# A minibinder against a DUF4286 family protein

A phenylalanine stands out from one strand of the target, a DUF4286 family protein. With a nearby valine and leucine it forms a nonpolar patch, bordered by loops rich in acidic and amide side chains.

The target sequence: MFIYNITILIEESIEQEWLSWVKINFIQTVMETGFFQSYQMLQVTDSPNEGLTYCVQFRTNEISSLQSYQSLYAPQIESEQQLAFANQLVTFSSTMKIIDEQ

The starting minibinder, 63 residues long: SHLDAKLSVLPGVPLSPFQRRKIRELIEMFRAMLAAAEAAGDEEMARSLRRIIREHEEALRKH

A model of the two together, with the target as the first chain:
């Protein structure tokens, strides 16, 4: 099982607008590509610095699906967040393998 | 198996003061992780962290 993780650091002032946008627009658009089976959205609760930290994690059984998303869709879909919220957030992505879970 | 953290920035768009502060904070975190990896002899992790740090530093210079 593989995770495509996106970490999003936002100004606190945009939280409500960003949460609505990410759930309605971004997550739905990524899921509609068909490369991921499920997603999970998380907030980091003990951030020591200004702003807020969220993670959106997309799951797939096949690394090839993740790689296809990254090559075919990620540049254009993920740039939409930066265009909608430029200057108010930082994002970075990571590819992960689930080693253990219950 | 190796660490990755690909920063997303818009080409040709200046970074905001908030973005610059956050990217500097990330670099500090990755430098602390790099020091720990070097002390542990984890060269694969150290190479990944050096690449990540360089990429974040380039974003600060170019934007």

The structures and binding effects described here are plausible, but all are computed and none is measured.

At the start, the binder's N-terminal loop runs along the target strand carrying that phenylalanine, Phe92, while its first helix covers target Leu9 and Val90. Each trial alters the best design so far, called the parent sequence. Residues belong to the binder unless marked as the target's.

## The N-terminal loop and the first helix

Trial 1 puts asparagine in place of His2, tyrosine in place of Lys6 and valine in place of Gln19. The predicted consequence is stronger binding. In the loop, Asn2 gains a backbone hydrogen bond to target Thr95, and the backbone pairing with target Ser93 passes from position 6 to Asp4, leaving Tyr6 only grazing the surface. On the helix, Val19 gives up the glutamine's hydrogen bond to target Leu89 but still rests against target Asn87 and Val90. No single replacement can take the credit here, and all three are carried forward.

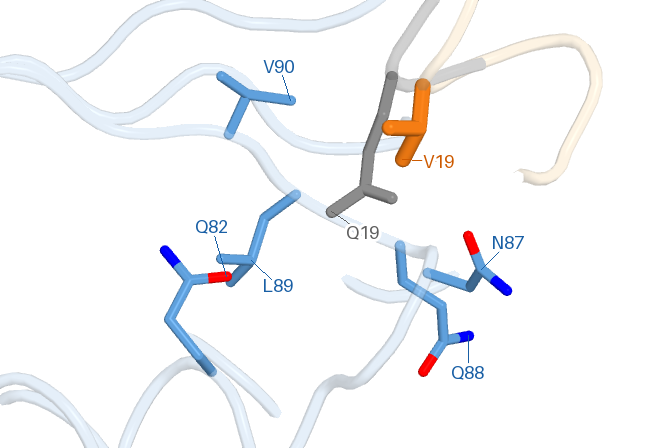
Valine (orange) in place of Gln19 (gray), with target residues including Asn87, Leu89 and Val90 in blue. Dashes in these pictures mark polar contacts in a single prediction; the text goes by what most predictions agree on, which may be fewer bonds.

Trial 2 puts arginine in place of Met29, farther along the first helix. Applied to the parent sequence, it strongly disfavors modelled binding. Methionine lies against target Phe92, whereas arginine finds no lasting partner. A charged group is probably a poor fit for these nonpolar surroundings, and Met29 stays.

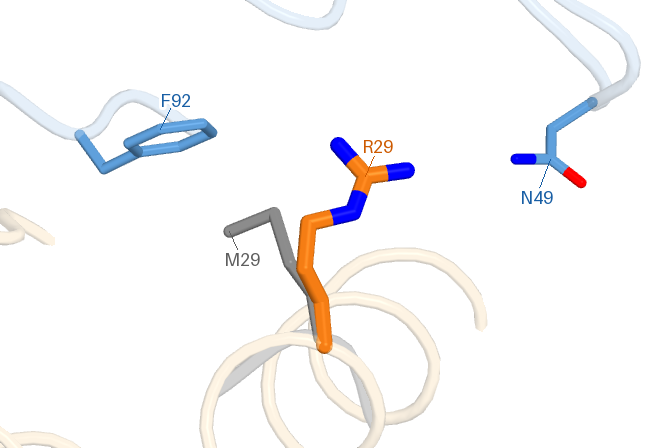
Arginine in place of Met29, near target Asn49 and Phe92.

In trial 3, the binder with asparagine in place of Leu15, threonine in place of Ser16 and leucine in place of Val19 is expected to bind far less avidly than the parent sequence. These positions lead from the loop into the helix. In the parent, Leu15 brushes target Asn87, Ser16 hydrogen-bonds with it and Val19 sits against it. The variant cannot be placed reliably on the target, so its contacts offer no explanation, and it is dropped.

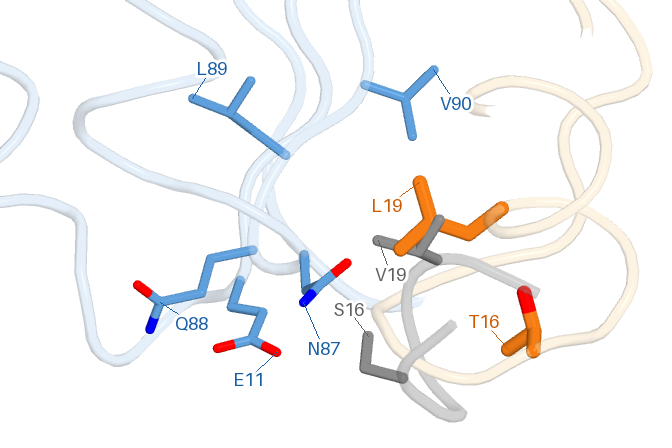
Leucine in place of Val19 and threonine in place of Ser16, near target Glu11, Asn87 and Val90.

Trial 4 puts leucine in place of Phe18, and the variant's predicted affinity sinks far below that of the parent sequence. From the start of the helix, the ring nestles among target Leu9, Ile10, Glu11, Glu50, Gly51 and Gln88. With leucine, no dependable binding geometry emerges. Hydrophobicity alone seems insufficient, and the site probably calls for the breadth of a flat ring. Phe18 remains.

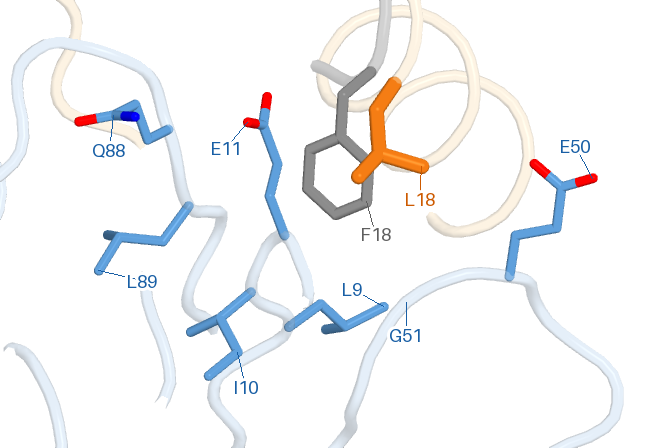
Leucine in place of Phe18, among target Leu9, Ile10, Glu11, Glu50 and Gln88.

## Around target Val90

Trial 5 puts tyrosine in place of Ile23, with strengthened binding as the computed consequence. In the current parent, this first-helix isoleucine has no steady hold on the target, while tyrosine reaches target Val90. Ser8 also picks up hydrogen bonds to target Gln82 and the backbone of target Leu89. The longer side chain plausibly covers more of the nonpolar patch, and Tyr23 joins the parent sequence.

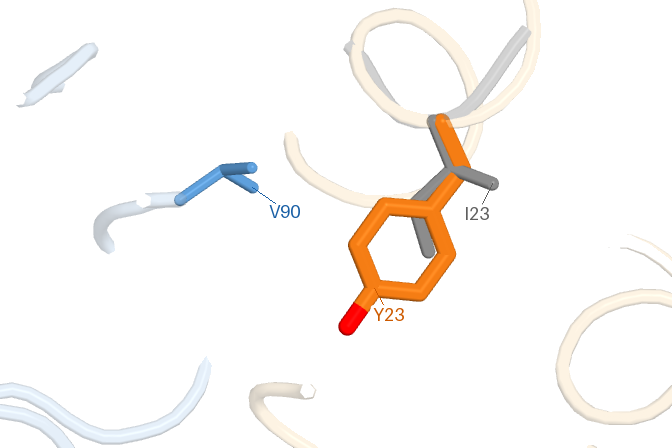
Tyrosine in place of Ile23, beside target Val90.

Trial 6 restores glutamine in place of Val19, a replacement predicted to disfavor binding heavily. Valine fits against target Asn87 and Val90, but the glutamine variant has no well-defined position on the target. This isolates one replacement from the first trial and suggests that, at least in the present sequence, a compact nonpolar side chain serves better than a long polar one.

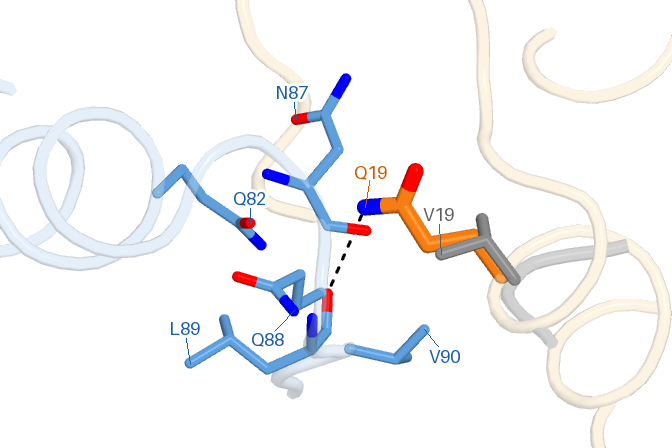
Glutamine in place of Val19, near target Asn87, Leu89 and Val90.

In trial 7, the binder with leucine in place of Val19 should, by prediction, bind much less avidly than the parent sequence. Again the modelled complex is too uncertain to read. Since leucine is also nonpolar, polarity cannot be the whole story. Both leucine and glutamine extend farther than valine, so space beside target Asn87 and Val90 is probably tight. Val19 is retained.

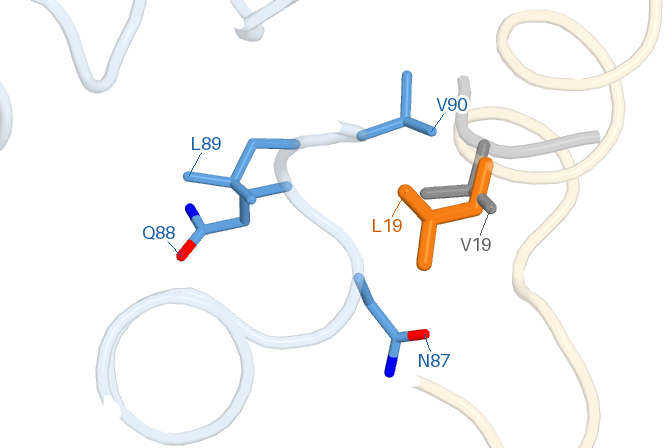
Leucine in place of Val19, beside target Asn87, Gln88, Leu89 and Val90.

Trial 8 combines phenylalanine in place of Tyr23, isoleucine in place of Leu26 and tyrosine in place of Met29. Computed affinity falls far below that of the parent sequence. Phe23 still meets target Val90, and Ile26 keeps the leucine's contacts with target Leu9 and Phe92 while adding target Val90. Only Tyr29 loses its partner, target Phe92. That echoes the arginine result, but the missing hydroxyl at 23 or a β-branched residue in mid-helix could also matter. None is kept.

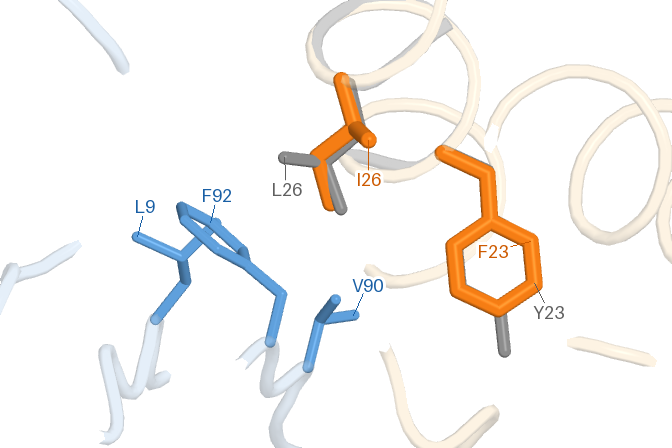
Isoleucine in place of Leu26 and phenylalanine in place of Tyr23, with target Leu9, Val90 and Phe92.

Trial 9 puts phenylalanine in place of His56, on the second helix. The modelled consequence is tighter binding. Histidine makes no regular contact, and phenylalanine only skims target Val90 and Thr91, so direct contact explains little. Elsewhere, Tyr6 settles against target Ala74 and Pro75, hinting at an indirect effect on how the binder sits. Met29 leaves target Phe92, so that contact appears dispensable in itself. Phe56 is carried forward.

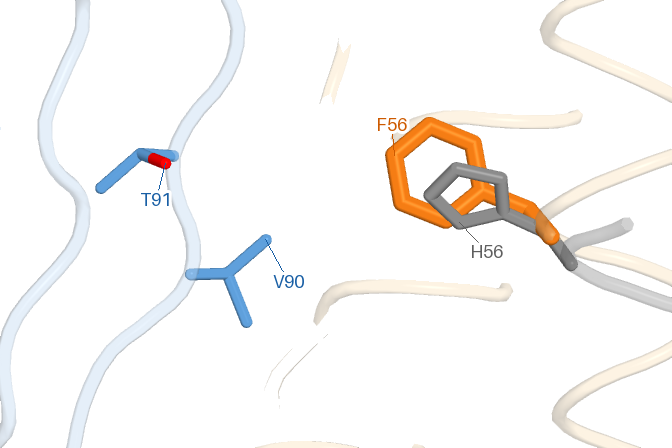
Phenylalanine in place of His56, near target Val90 and Thr91.

## The binder's loop and the edges of the patch

Trial 10 brings lysine in place of Tyr6, isoleucine in place of Tyr23 and leucine in place of Phe30. Applied to the parent sequence, they sharply disfavor predicted binding. Tyr6 lies on target Ala74, Pro75 and Glu78, whereas lysine merely grazes the target strand. Ile23 loses target Val90, and Leu30 loses the phenylalanine's contact with target Phe92. Three rings and their packing disappear together, so the cost cannot be apportioned, and the parent stands.

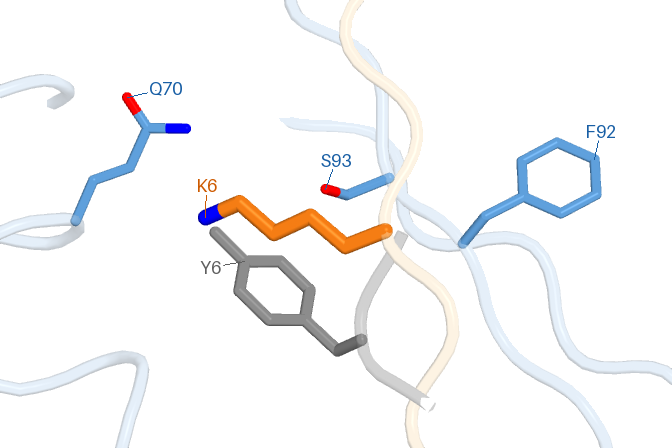
Lysine in place of Tyr6, with the old binder laid onto the new pose, near target Gln70, Phe92 and Ser93.

In trial 11, the binder with tyrosine in place of Leu15 is expected to hold the target far less avidly than the parent sequence. Either loop residue makes only glancing contact with target Asn87, which does not explain the loss. Farther off, Ser1 loses its hydrogen bond to target Gln70 and Tyr6 slips from target Ala74, so the loop may be disturbed. Leu15 stays.

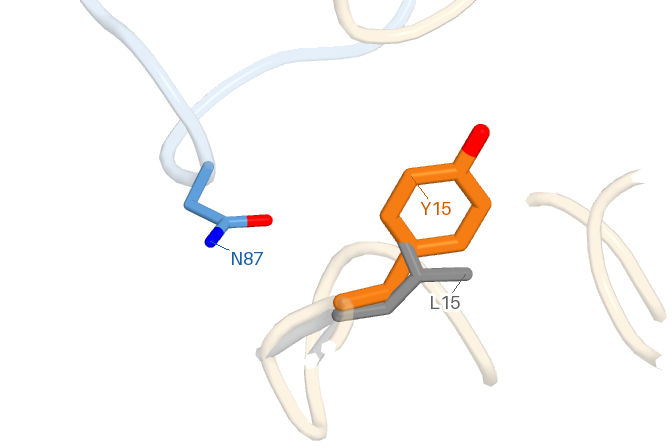
Tyrosine in place of Leu15, beside target Asn87.

Trial 12 puts leucine in place of Asp4, and modelled affinity drops below that of the parent sequence. The backbone pairing with target Ser93 survives, though Ser1 again loses target Gln70. Aspartate may suit the shape or solvation of this loop better than a greasy side chain does, and it is retained.

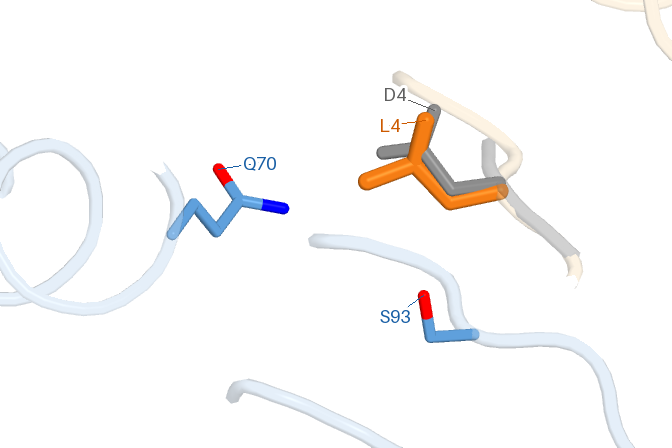
Leucine in place of Asp4, near target Gln70 and Ser93.

## The target loops at Glu50 and Asn87

Trial 13 puts glutamate in place of Arg21, on the first helix. The predicted consequence is weakened binding. Arginine forms a salt bridge with target Glu50, while glutamate makes no stable contact and presumably feels repulsion from the like charge. A new hydrogen bond from Glu25 to target Asn49 apparently does not compensate, and Arg21 remains.

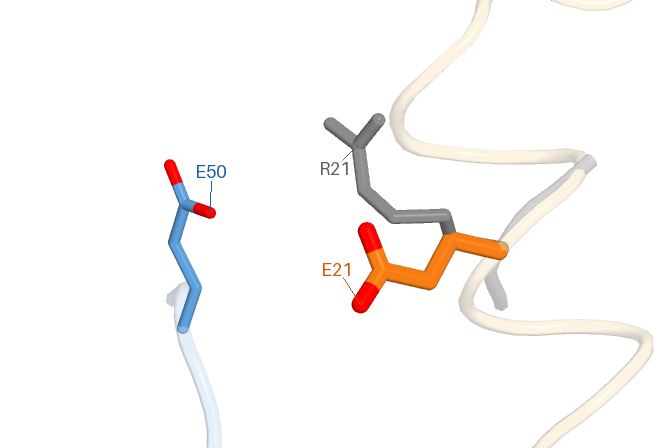
Glutamate in place of Arg21, with target Glu50.

Trial 14 brings methionine in place of Ser1, valine in place of Tyr6 and glutamate in place of Lys22. Together they greatly disfavor computed binding. Met1 loses the backbone hydrogen bonds to target Gln70 and Thr95. Val6 touches target Glu78 and Gln82 but no longer covers target Ala74 and Pro75. Glu22 turns to target Asn49, giving up the lysine's packing against target Leu9 and its hydrogen bond to the backbone of target Glu50. An acid beside that acidic loop is a plausible liability, though it is not tested alone. All three are discarded.

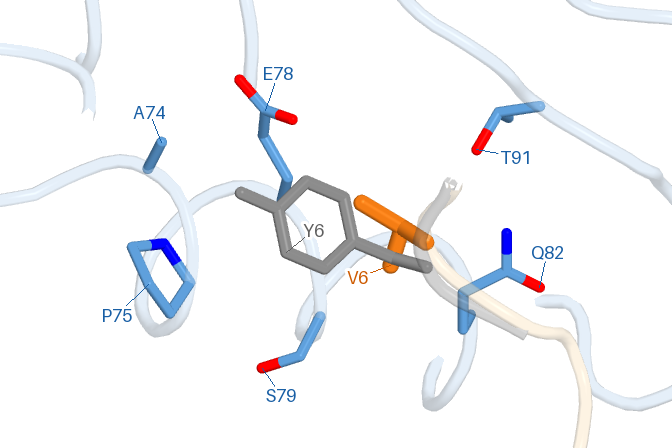
Valine in place of Tyr6, near target Ala74, Pro75, Glu78 and Gln82.

In trial 15, the binder with histidine in place of Leu15 is predicted to bind far less avidly than the parent sequence. Contact with target Asn87 remains marginal, but the binder shifts. Its first three residues lose contacts with target Gln70, Thr95 and Ser94, while Tyr6 and Ser8 pair with target Ser93 and Thr91, much as in the starting arrangement. Taken with the tyrosine result, this suggests that Leu15 helps shape the loop from within the binder. It stays.

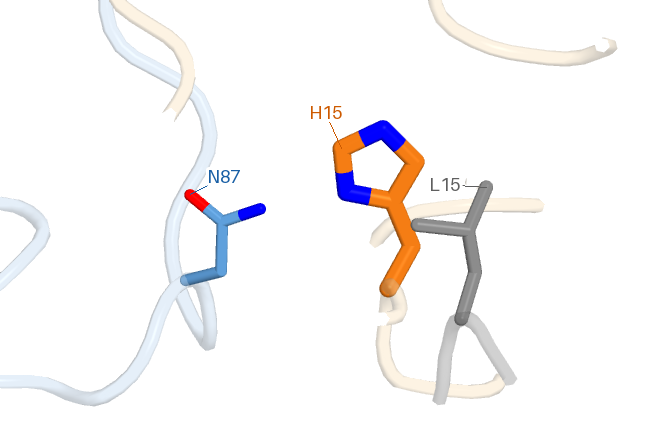
Histidine in place of Leu15, beside target Asn87.

Trial 16 combines histidine in place of Asn2, threonine in place of Ser8 and histidine in place of Lys22. The variant's expected affinity lies far below that of the parent sequence. In the parent, Asn2 hydrogen-bonds to target Thr95, Ser8 to target Gln82 and Asn87, and Lys22 to target Glu50. No trustworthy complex is obtained for the variant, so the cause is unresolved and the parent is kept.

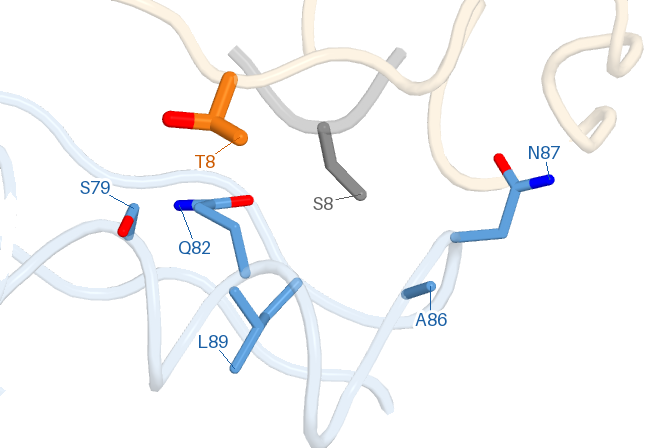
Threonine in place of Ser8, with the variant laid onto the earlier design's pose, near target Gln82, Ala86 and Asn87.

Trial 17 puts alanine in place of Tyr6, lysine in place of Arg21 and methionine in place of Lys22. The computed consequence is weaker binding. Lys21 preserves the salt bridge to target Glu50. Met22 still lies against target Leu9 and Val90 but cannot donate the lysine's hydrogen bond. Ala6 keeps its backbone bond to target Gln82 while losing the ring's contacts with target Ala74, Pro75 and Glu78. Either loss could contribute, and these replacements are not adopted.

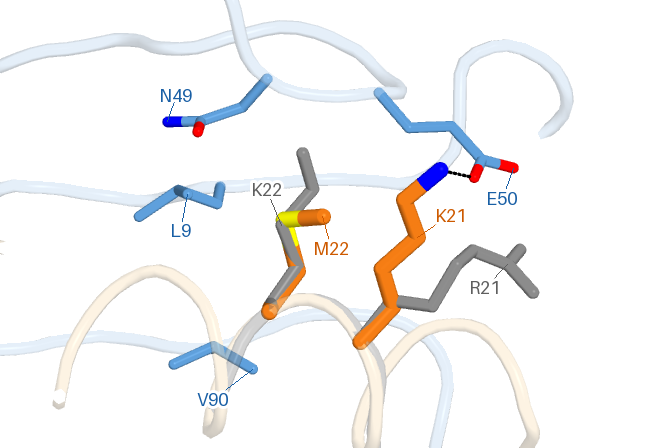
Methionine in place of Lys22 and lysine in place of Arg21, with target Leu9, Asn49, Glu50 and Val90.

## The whole interface

The best design is the one from trial 9, predicted to bind far better than the start. It carries Asn2, Tyr6, Val19, Tyr23 and Phe56.

Its sequence: SNLDAYLSVLPGVPLSPFVRRKYRELIEMFRAMLAAAEAAGDEEMARSLRRIIREFEEALRKH

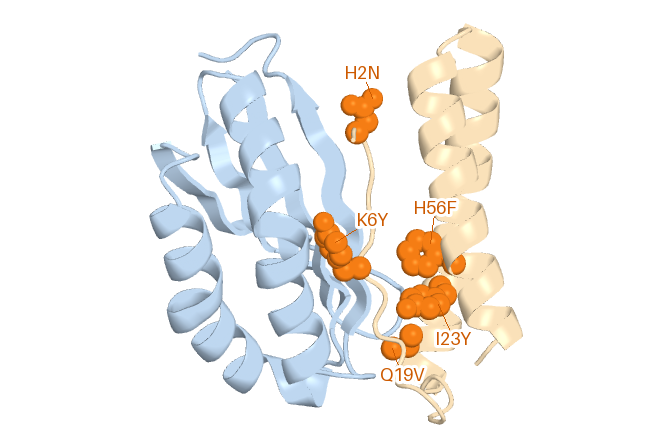
The final complex, with the target pale blue, the binder pale orange and the side chains that differ from the start as orange spheres.

The predictions favor a binder whose N-terminal backbone pairs with target Ser93 and Thr95, with an aromatic ring at position 6 on the target helix and small polar residues at 8 and 16 beside target Asn87. On the first helix, single replacements support a broad ring at 18, a compact valine at 19, a positive charge at 21 for target Glu50, and a tyrosine at 23 that reaches target Val90. Like Tyr6, Ser8 and Ser16, the hydrogen-bonding Lys22 and the nonpolar Leu26 and Phe30 over target Phe92 draw their support only from contacts and combined replacements.

The predictions also favor Asp4, Leu15, Met29 and Phe56, although these side chains have little direct hold on the target. They argue against shrinking the ring at 18, lengthening the side chain at 19, putting a ring at 15 or arginine at 29, and setting an acid opposite target Glu50.